Designing a small binder against a Rhizobium RelE/ParE toxin

How does a small protein hold on to a surface that is both greasy and charged? The site on this target, a type II toxin-antitoxin system RelE/ParE family toxin from an unclassified Rhizobium, combines a strand edge with helices where leucine, isoleucine and methionine lie among arginines and lysines. A binder has to cover the nonpolar patches without stranding the polar groups beside them.

The target sequence: MKRIVLSADAAGYIEREKAYLMKANPRAAATTLRRLQAAFRMLAAHPNAGSPVLPLTGRRRFVEAPYVIDYRVEADAILISAIRHGRQQGTVLDFDEDDDFEVPGDS

The starting design, a 66-residue minibinder: MEIFDDADIFLSLSAFESMVVALEREDDIELFNYALEYYEYFRRNGIRLSPELRERFERLKERYLQ

A model of the two together, with the target as the first chain:
Amino acid sequence: MKRIVLSADAAGYIEREKAYLMKANPRAAATTLRRLQAAFRMLAAHPNAGSPVLPLTGRRRFVEAPYVIDYRVEADAILISAIRHGRQQGTVLDFDEDDDFEVPGDS
Amino acid sequence: MEIFDDADIFLSLSAFESMVVALEREDDIELFNYALEYYEYFRRNGIRLSPELRERFERLKERYLQ
Repeated sequence: MKRIVLSADAAGYIEREKAYLMKANPRAAATTLRRLQAAFRMLAAHPNAGSPVLPLTGRRRFVEAPYVIDYRVEADAILISAIRHGRQQGTVLDFDEDDDFEVPGDS
Repeated sequence: MEIFDDADIFLSLSAFESMVVALEREDDIELFNYALEYYEYFRRNGIRLSPELRERFERLKERYLQ
């Protein structure tokens, strides 16, 4: 079972999301943090559960709605490089932008 | 990029704090039982809570387990 390593960006996102949810609904914050923990434990046990982002780059993506987890698999670790919110609450997934260029870090 | 080796502990502590705040605002026996499981996990594994957070949860225990 691989260990989970959080980038500073991923850890910062989690802290900001917790703070946001805690303002209105601490129970939702608790539920969200537990779901992320379970997702990370699942990736540690099943490193290939997510999908490759681009061929041969080693970048993978796992969706724990409404969150998108970007990660890489190393010999002894899962490196969580970023977490972000998908646009499922807005009825359109950010991954399916229709405009001229794909822009990293959408919406 | 900084690396945090204790992701599971980080998330466990964050979730536990959120549960304590929620339980201080309204009664929820099911949520209390989850928080108690985290509390026992911290004790079993030597994970330190701040004295403030530990005291807050001990007050909740008095309310739920009397």

All structures and outcomes here come from prediction, and none is confirmed by experiment. Every mutation is in the binder, and each mutant is compared with the baseline, the best design up to that point.

1. Serine 18 to alanine makes the modelled interaction stronger. Both residues pack from the binder's first helix against the target's Met22, Ala29 and Ala30. That patch is nonpolar, so removing the hydroxyl probably avoids burying a polar group without a partner. The baseline now carries Ala18.

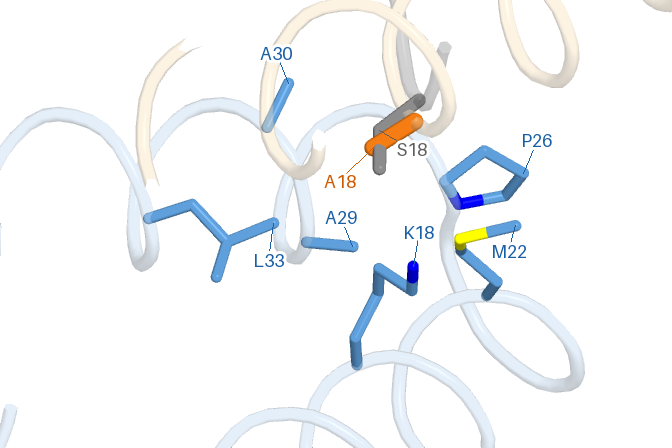
Serine 18 to alanine near the target's Met22, Ala29 and Ala30, with the old side chain gray, the new one orange and target residues blue. Dashes in these pictures mark polar contacts in a single prediction; the text goes by what most predictions agree on, which may be fewer bonds.

2. Phenylalanine 4 to tryptophan leaves predicted affinity about the same. On the binder's short strand, phenylalanine only grazes the target's Ile4, Val5 and Leu6. Tryptophan packs against the target's Leu6 and Ala11, and its backbone hydrogen-bonds to that of Leu6. The closer contact brings no clear gain, and Phe4 stays.

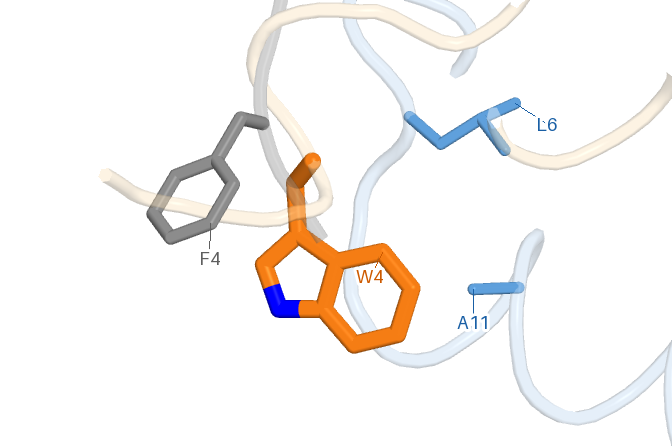
Phenylalanine 4 to tryptophan, beside the target's Leu6 and Ala11.

3. Alanine 18 to lysine is predicted to impair binding severely. Where alanine fits against the target's Met22, Ala29 and Ala30, the mutant yields no reliable binding arrangement at all. A long, charged side chain probably cannot be housed in so tight and nonpolar a space. Ala18 remains.

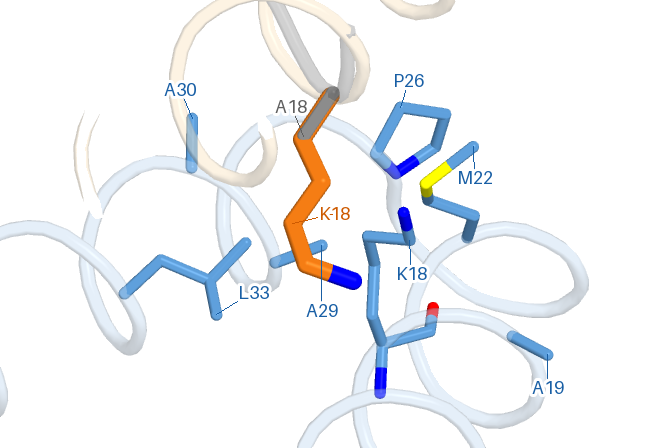
Alanine 18 to lysine, overlaid on the earlier pose, near the target's Met22, Ala29 and Ala30.

4. Aspartate 5 to glutamate makes little difference by the score. This strand position trades contact with the target's Arg3 for a backbone hydrogen bond to its Leu6, while the binder's Phe4 settles against the target's Val5, Leu6 and Ser7. The strand rearranges without evident benefit, so the baseline stands.

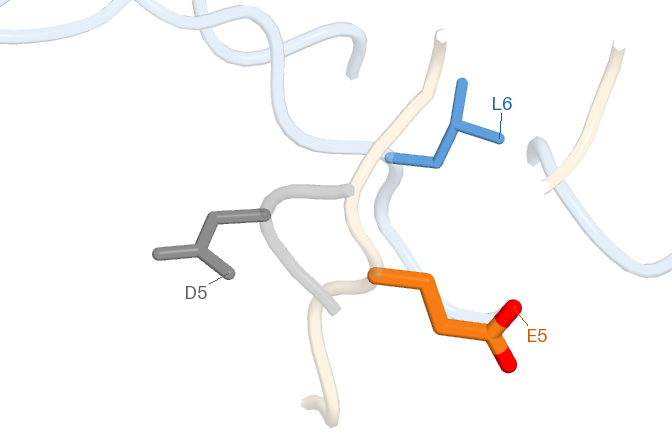
Aspartate 5 to glutamate beside the target's Leu6, with the old binder overlaid on the new pose.

5. With alanine 15 to arginine and arginine 25 to tyrosine, predicted affinity decreases sharply. Alanine touches only the target's Leu33, whereas arginine also hydrogen-bonds to its Gln37 and presses close to its Arg34, a like charge. Further along the helix, tyrosine still meets the target's Pro26 but loses a hydrogen bond to the target's Met22 backbone. Repulsion, the lost bond or both could be responsible, and neither mutation is kept.

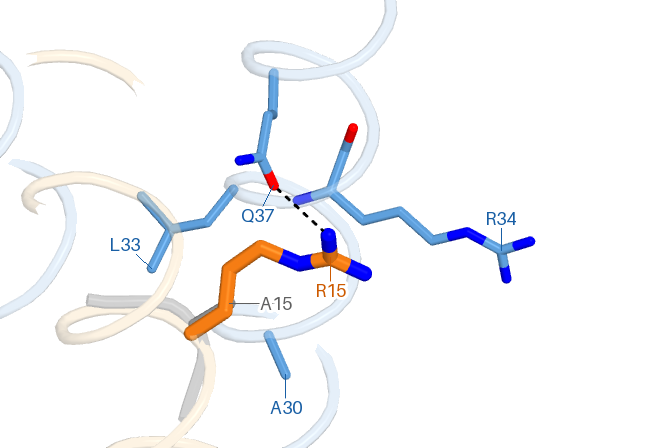
Alanine 15 to arginine, with the target's Leu33, Arg34 and Gln37.

6. Glutamate 17 to lysine weakens the modelled interaction. Glutamate forms a salt bridge from the first helix to the target's Lys18. Lysine cannot, and merely brushes the target's Met22. Losing the charge pair is a plausible cost in this design, and Glu17 stays.

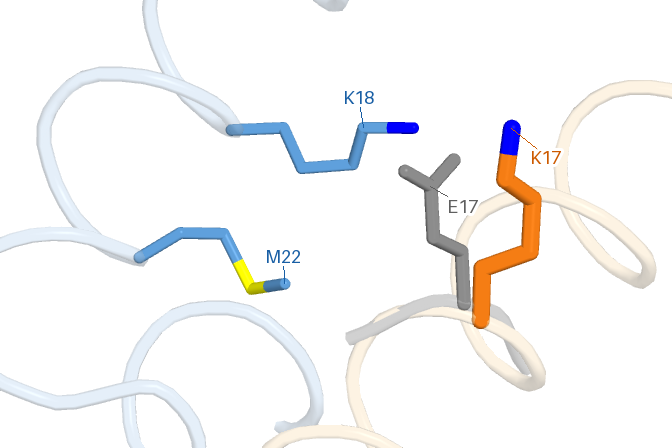
Glutamate 17 to lysine, near the target's Lys18 and Met22.

7. Aspartate 5 to glutamate plus alanine 18 to asparagine is far inferior by the score. No trustworthy complex emerges, so there are no new contacts to read. Because Glu5 alone is neutral, suspicion falls on Asn18, which would push a polar amide into the patch around the target's Met22 and Ala30. The pair is dropped.

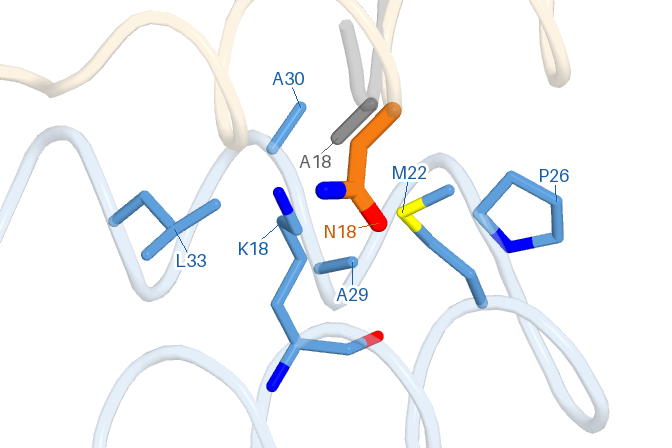
Alanine 18 to asparagine, overlaid on the earlier pose, near the target's Met22, Ala29 and Ala30.

8. Serine 12 to leucine is predicted to impair binding. Serine hydrogen-bonds from the first helix to the target's Gln37, while leucine can only lean against it. The binder's Asp8 also loses its backbone hydrogen bond to that glutamine. Nonpolar contact seems a poor substitute for satisfying the amide, and Ser12 is retained.

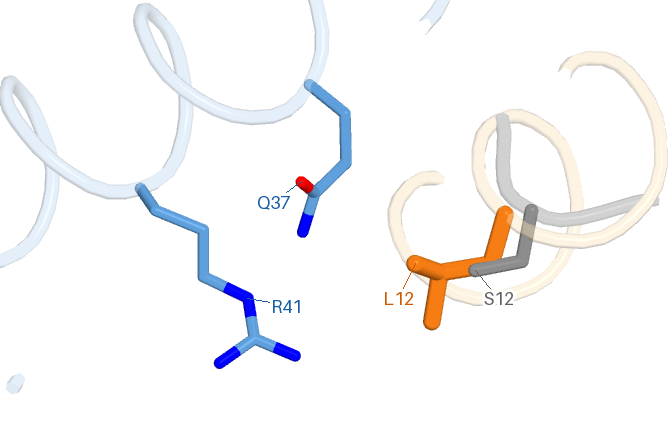
Serine 12 to leucine, beside the target's Gln37 and Arg41.

9. For alanine 7 to aspartate with alanine 22 to tyrosine, the modelled interaction gets weaker. Ala7 lies against the target's Ile4 and Leu6; aspartate instead touches Val5 and Leu6 and hydrogen-bonds to the Leu6 backbone. Tyrosine keeps alanine's partners, the target's Pro26 and Arg27. Charge in nonpolar surroundings or excess bulk could each explain the result. Both alanines stay.

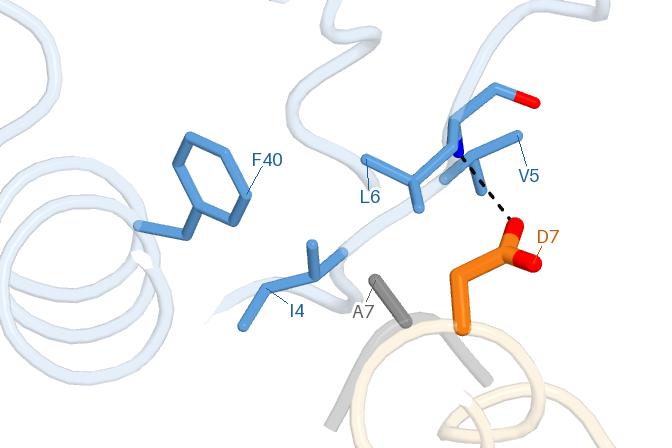
Alanine 7 to aspartate, with the target's Ile4, Val5, Leu6 and Phe40.

10. With aspartate 5 to valine and serine 14 to asparagine, predicted affinity increases. Position 5 leaves the target's Arg3 to pack against its Leu6 and pair with that residue's backbone, a role that suits strand-favoring valine. In the helix, serine touches the target's Leu33, whereas asparagine packs against and hydrogen-bonds to its Lys18. The two contributions cannot be separated, and both mutations enter the baseline.

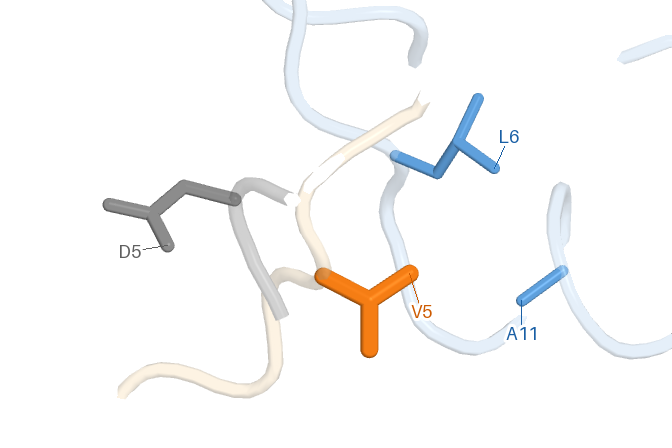
Aspartate 5 to valine near the target's Leu6 and Ala11, with the old binder overlaid on the new pose.

11. Valine 5 to proline and glutamate 17 to tyrosine together score about level with the baseline. Proline, which has no amide hydrogen, gives up the pairing with the target's Leu6 and makes a backbone hydrogen bond to its Arg3. Tyrosine exchanges the salt bridge to the target's Lys18 for packing on its Met22. Gains may offset losses, and neither mutation is adopted.

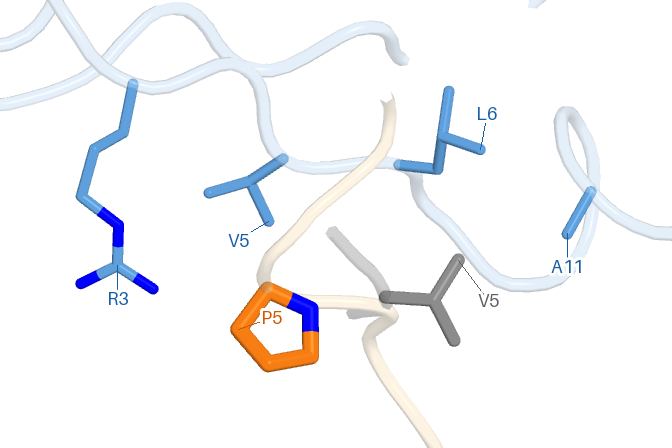
Valine 5 to proline, with the target's Arg3, Val5 and Leu6.

12. Phenylalanine 4 to tyrosine with valine 5 to isoleucine has no clear effect on predicted binding. The ring keeps the target's Val5, Ser7 and Leu79 but loses its Leu6. Isoleucine preserves the backbone bond to that leucine, though not the packing. These conservative changes leave the baseline as it is.

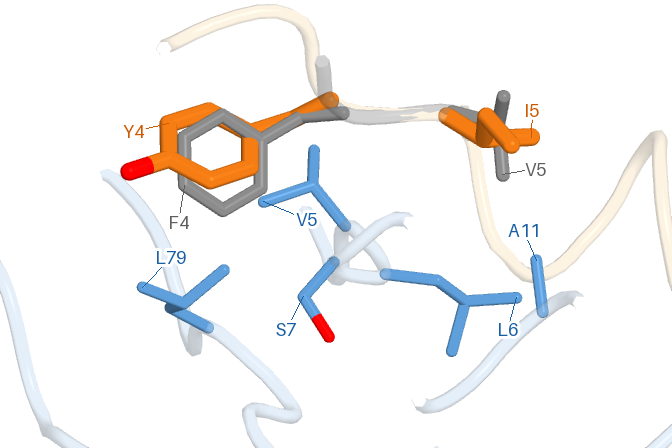
Phenylalanine 4 to tyrosine and valine 5 to isoleucine, by the target's Val5, Leu6, Ser7 and Leu79.

13. After phenylalanine 4 to methionine, the modelled interaction holds steady. Methionine still reaches the target's Val5 and Leu79 while letting go of its Leu6 and Ser7. A hydrophobic side chain appears sufficient here, even without a ring. The baseline keeps Phe4.

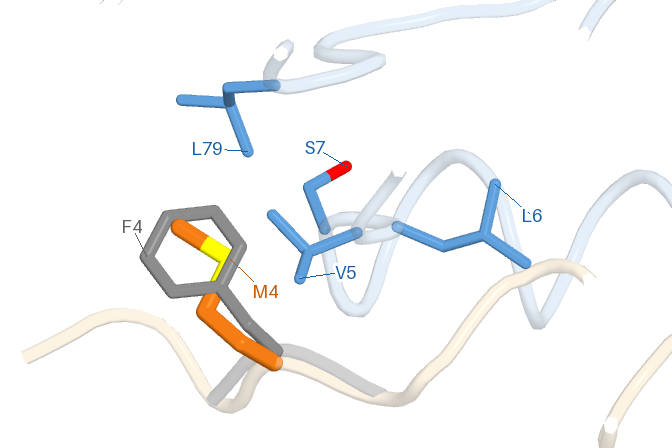
Phenylalanine 4 to methionine, with the target's Val5, Leu6, Ser7 and Leu79.

14. Glutamate 17 to lysine, now on the newer baseline, leaves predicted affinity roughly unchanged. The salt bridge disappears and the new lysine sits near the target's Lys18, yet the penalty seen in mutant 6 does not recur. Perhaps the binder's Asn14, which now also engages that target lysine, makes the bridge dispensable. Glu17 stays.

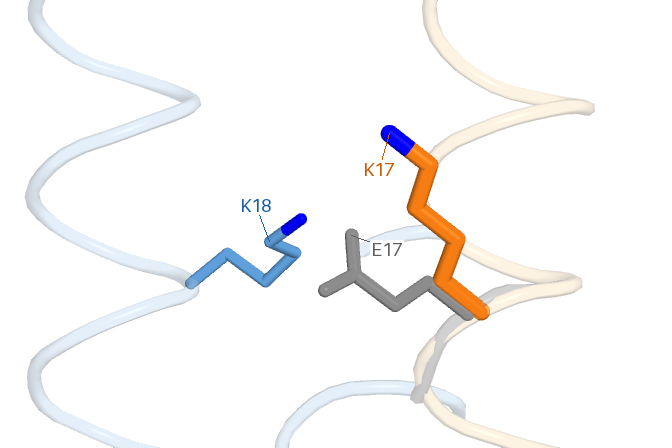
Glutamate 17 to lysine, beside the target's Lys18.

15. Phenylalanine 10 to histidine is about equal by the score. Both rings pack from the first helix against the target's Leu6, Ala11, Ile14 and Glu15, and histidine adds a hydrogen bond to the Ala11 backbone. That bond may just repay the cost of burying a more polar ring. Phe10 remains.

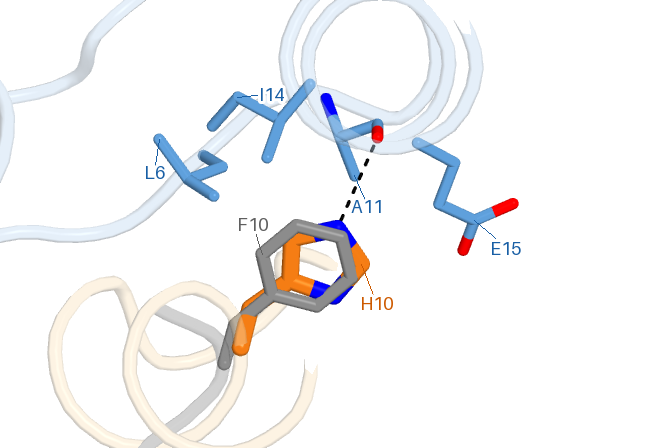
Phenylalanine 10 to histidine, among the target's Leu6, Ala11, Ile14 and Glu15.

16. Valine 5 to alanine with glutamate 17 to tyrosine barely shifts predicted binding. Alanine keeps the backbone bond to the target's Leu6 without the packing, and tyrosine again swaps the salt bridge for contact with the target's Met22. Both positions look tolerant in this setting, and the baseline is unchanged.

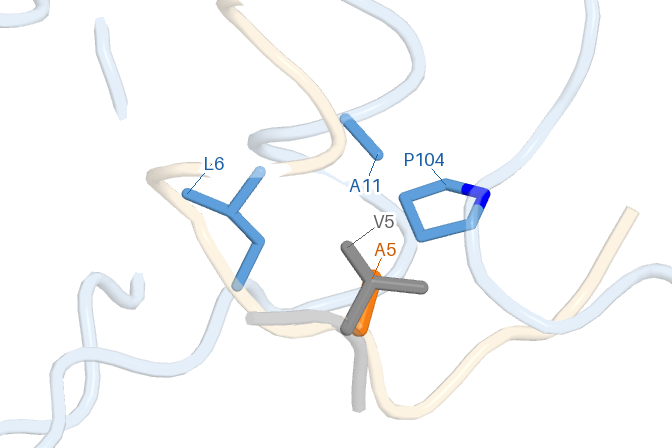
Valine 5 to alanine, near the target's Leu6 and Ala11.

17. Alanine 22 to methionine makes the modelled interaction much weaker. Both residues meet the target's Pro26 and Arg27, but the binder's Ala18 loses touch with the target's Ala29. The longer side chain may prop this end of the helix away, which would also fit the result with tyrosine in mutant 9. Ala22 is retained.

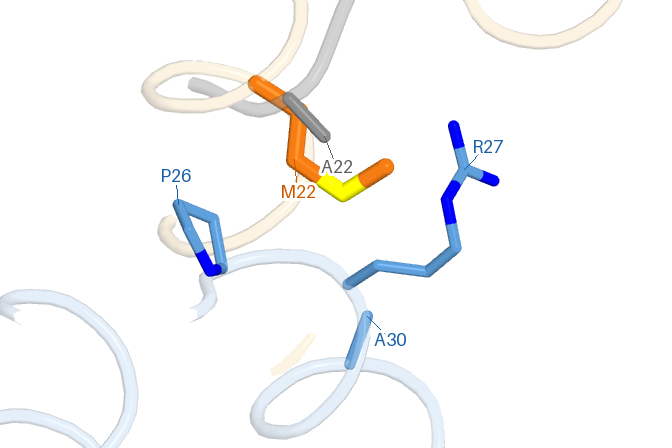
Alanine 22 to methionine, with the target's Pro26, Arg27 and Ala30.

18. Phenylalanine 42 to leucine is predicted to improve binding. Neither residue, on the binder's second helix, makes lasting contact with the target, although the binder's Tyr38 now packs against the target's Arg34. The effect may be indirect, through the way the helices settle, but the contacts do not establish a cause. Leu42 joins the baseline.

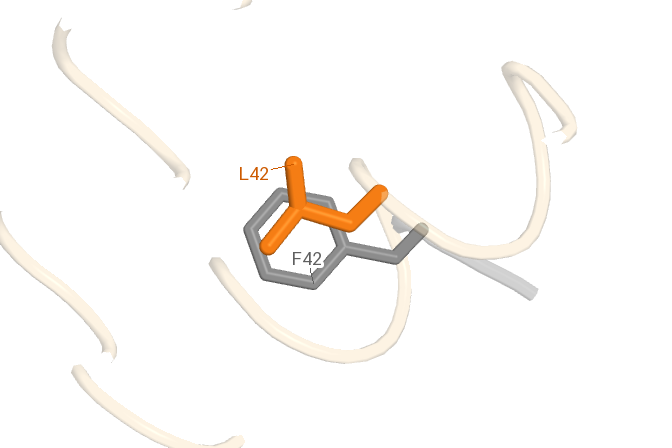
Phenylalanine 42 to leucine, with no target residue near enough to draw.

19. Phenylalanine 4 to tyrosine with alanine 15 to isoleucine is superior by the score. In this baseline phenylalanine touches the target's Val5 and Leu79, and tyrosine adds its Leu6 and Ser7. Isoleucine extends alanine's contact with the target's Leu33 to its Arg34 and Gln37, without the charge that arginine brings. Earlier neutral results at position 4 hint that Ile15 matters more, but it is never tested alone. Both are kept.

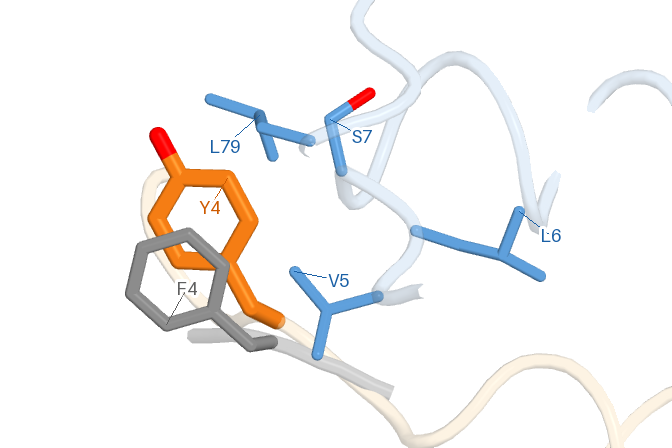
Phenylalanine 4 to tyrosine, with the target's Val5, Leu6, Ser7 and Leu79.

The best design overall carries Tyr4, Val5, Asn14, Ile15, Ala18 and Leu42. It is far superior to the start by the score, and its interface is predicted with confidence.

The final sequence: MEIYVDADIFLSLNIFEAMVVALEREDDIELFNYALEYYEYLRRNGIRLSPELRERFERLKERYLQ

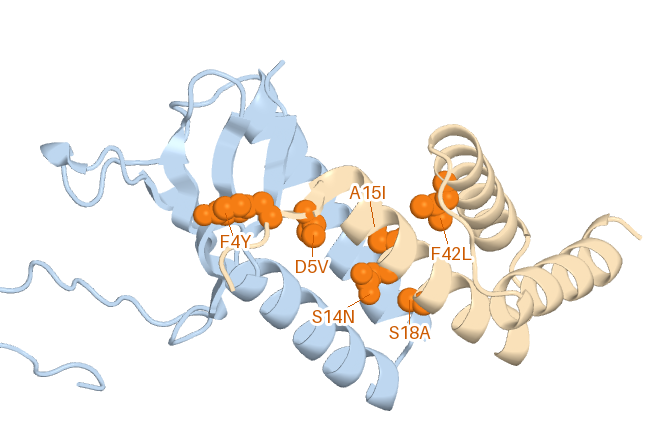
The final complex, with the target pale blue, the binder pale orange and side chains that differ from the start as orange spheres.

So what does this target want? The predictions favor a short strand paired with the target's backbone around Leu6, with a hydrophobic or aromatic residue at binder position 4 and some freedom at 5. Along the first helix, binder Ala7, Phe10, Leu11 and Ile15 cover the target's Leu6, Ile14, Leu33 and Phe40, with histidine tolerated at 10. Away from the contact surface, leucine is favored over phenylalanine at binder position 42.

The polar groups appear to need matching partners. Binder Ser12 and Asp8 hydrogen-bond to the target's Gln37, and Asp8 also pairs with its Arg41. Binder Asn14 and Glu17 engage the target's Lys18, though Glu17 looks replaceable in the later designs. The binder's Glu26 and Asp28, never varied, form salt bridges with the target's Arg27.

The strongest predicted preference is for small, nonpolar residues at binder positions 18 and 22, facing the target's stretch from Met22 to Ala30. The predictions argue against bulk at either position, polarity at 18 and loss of the hydrogen bond at 12. Less certainly, since each comes from a double mutant, they also discourage an acid at 7 and a positive charge at 15, next to the target's Arg34.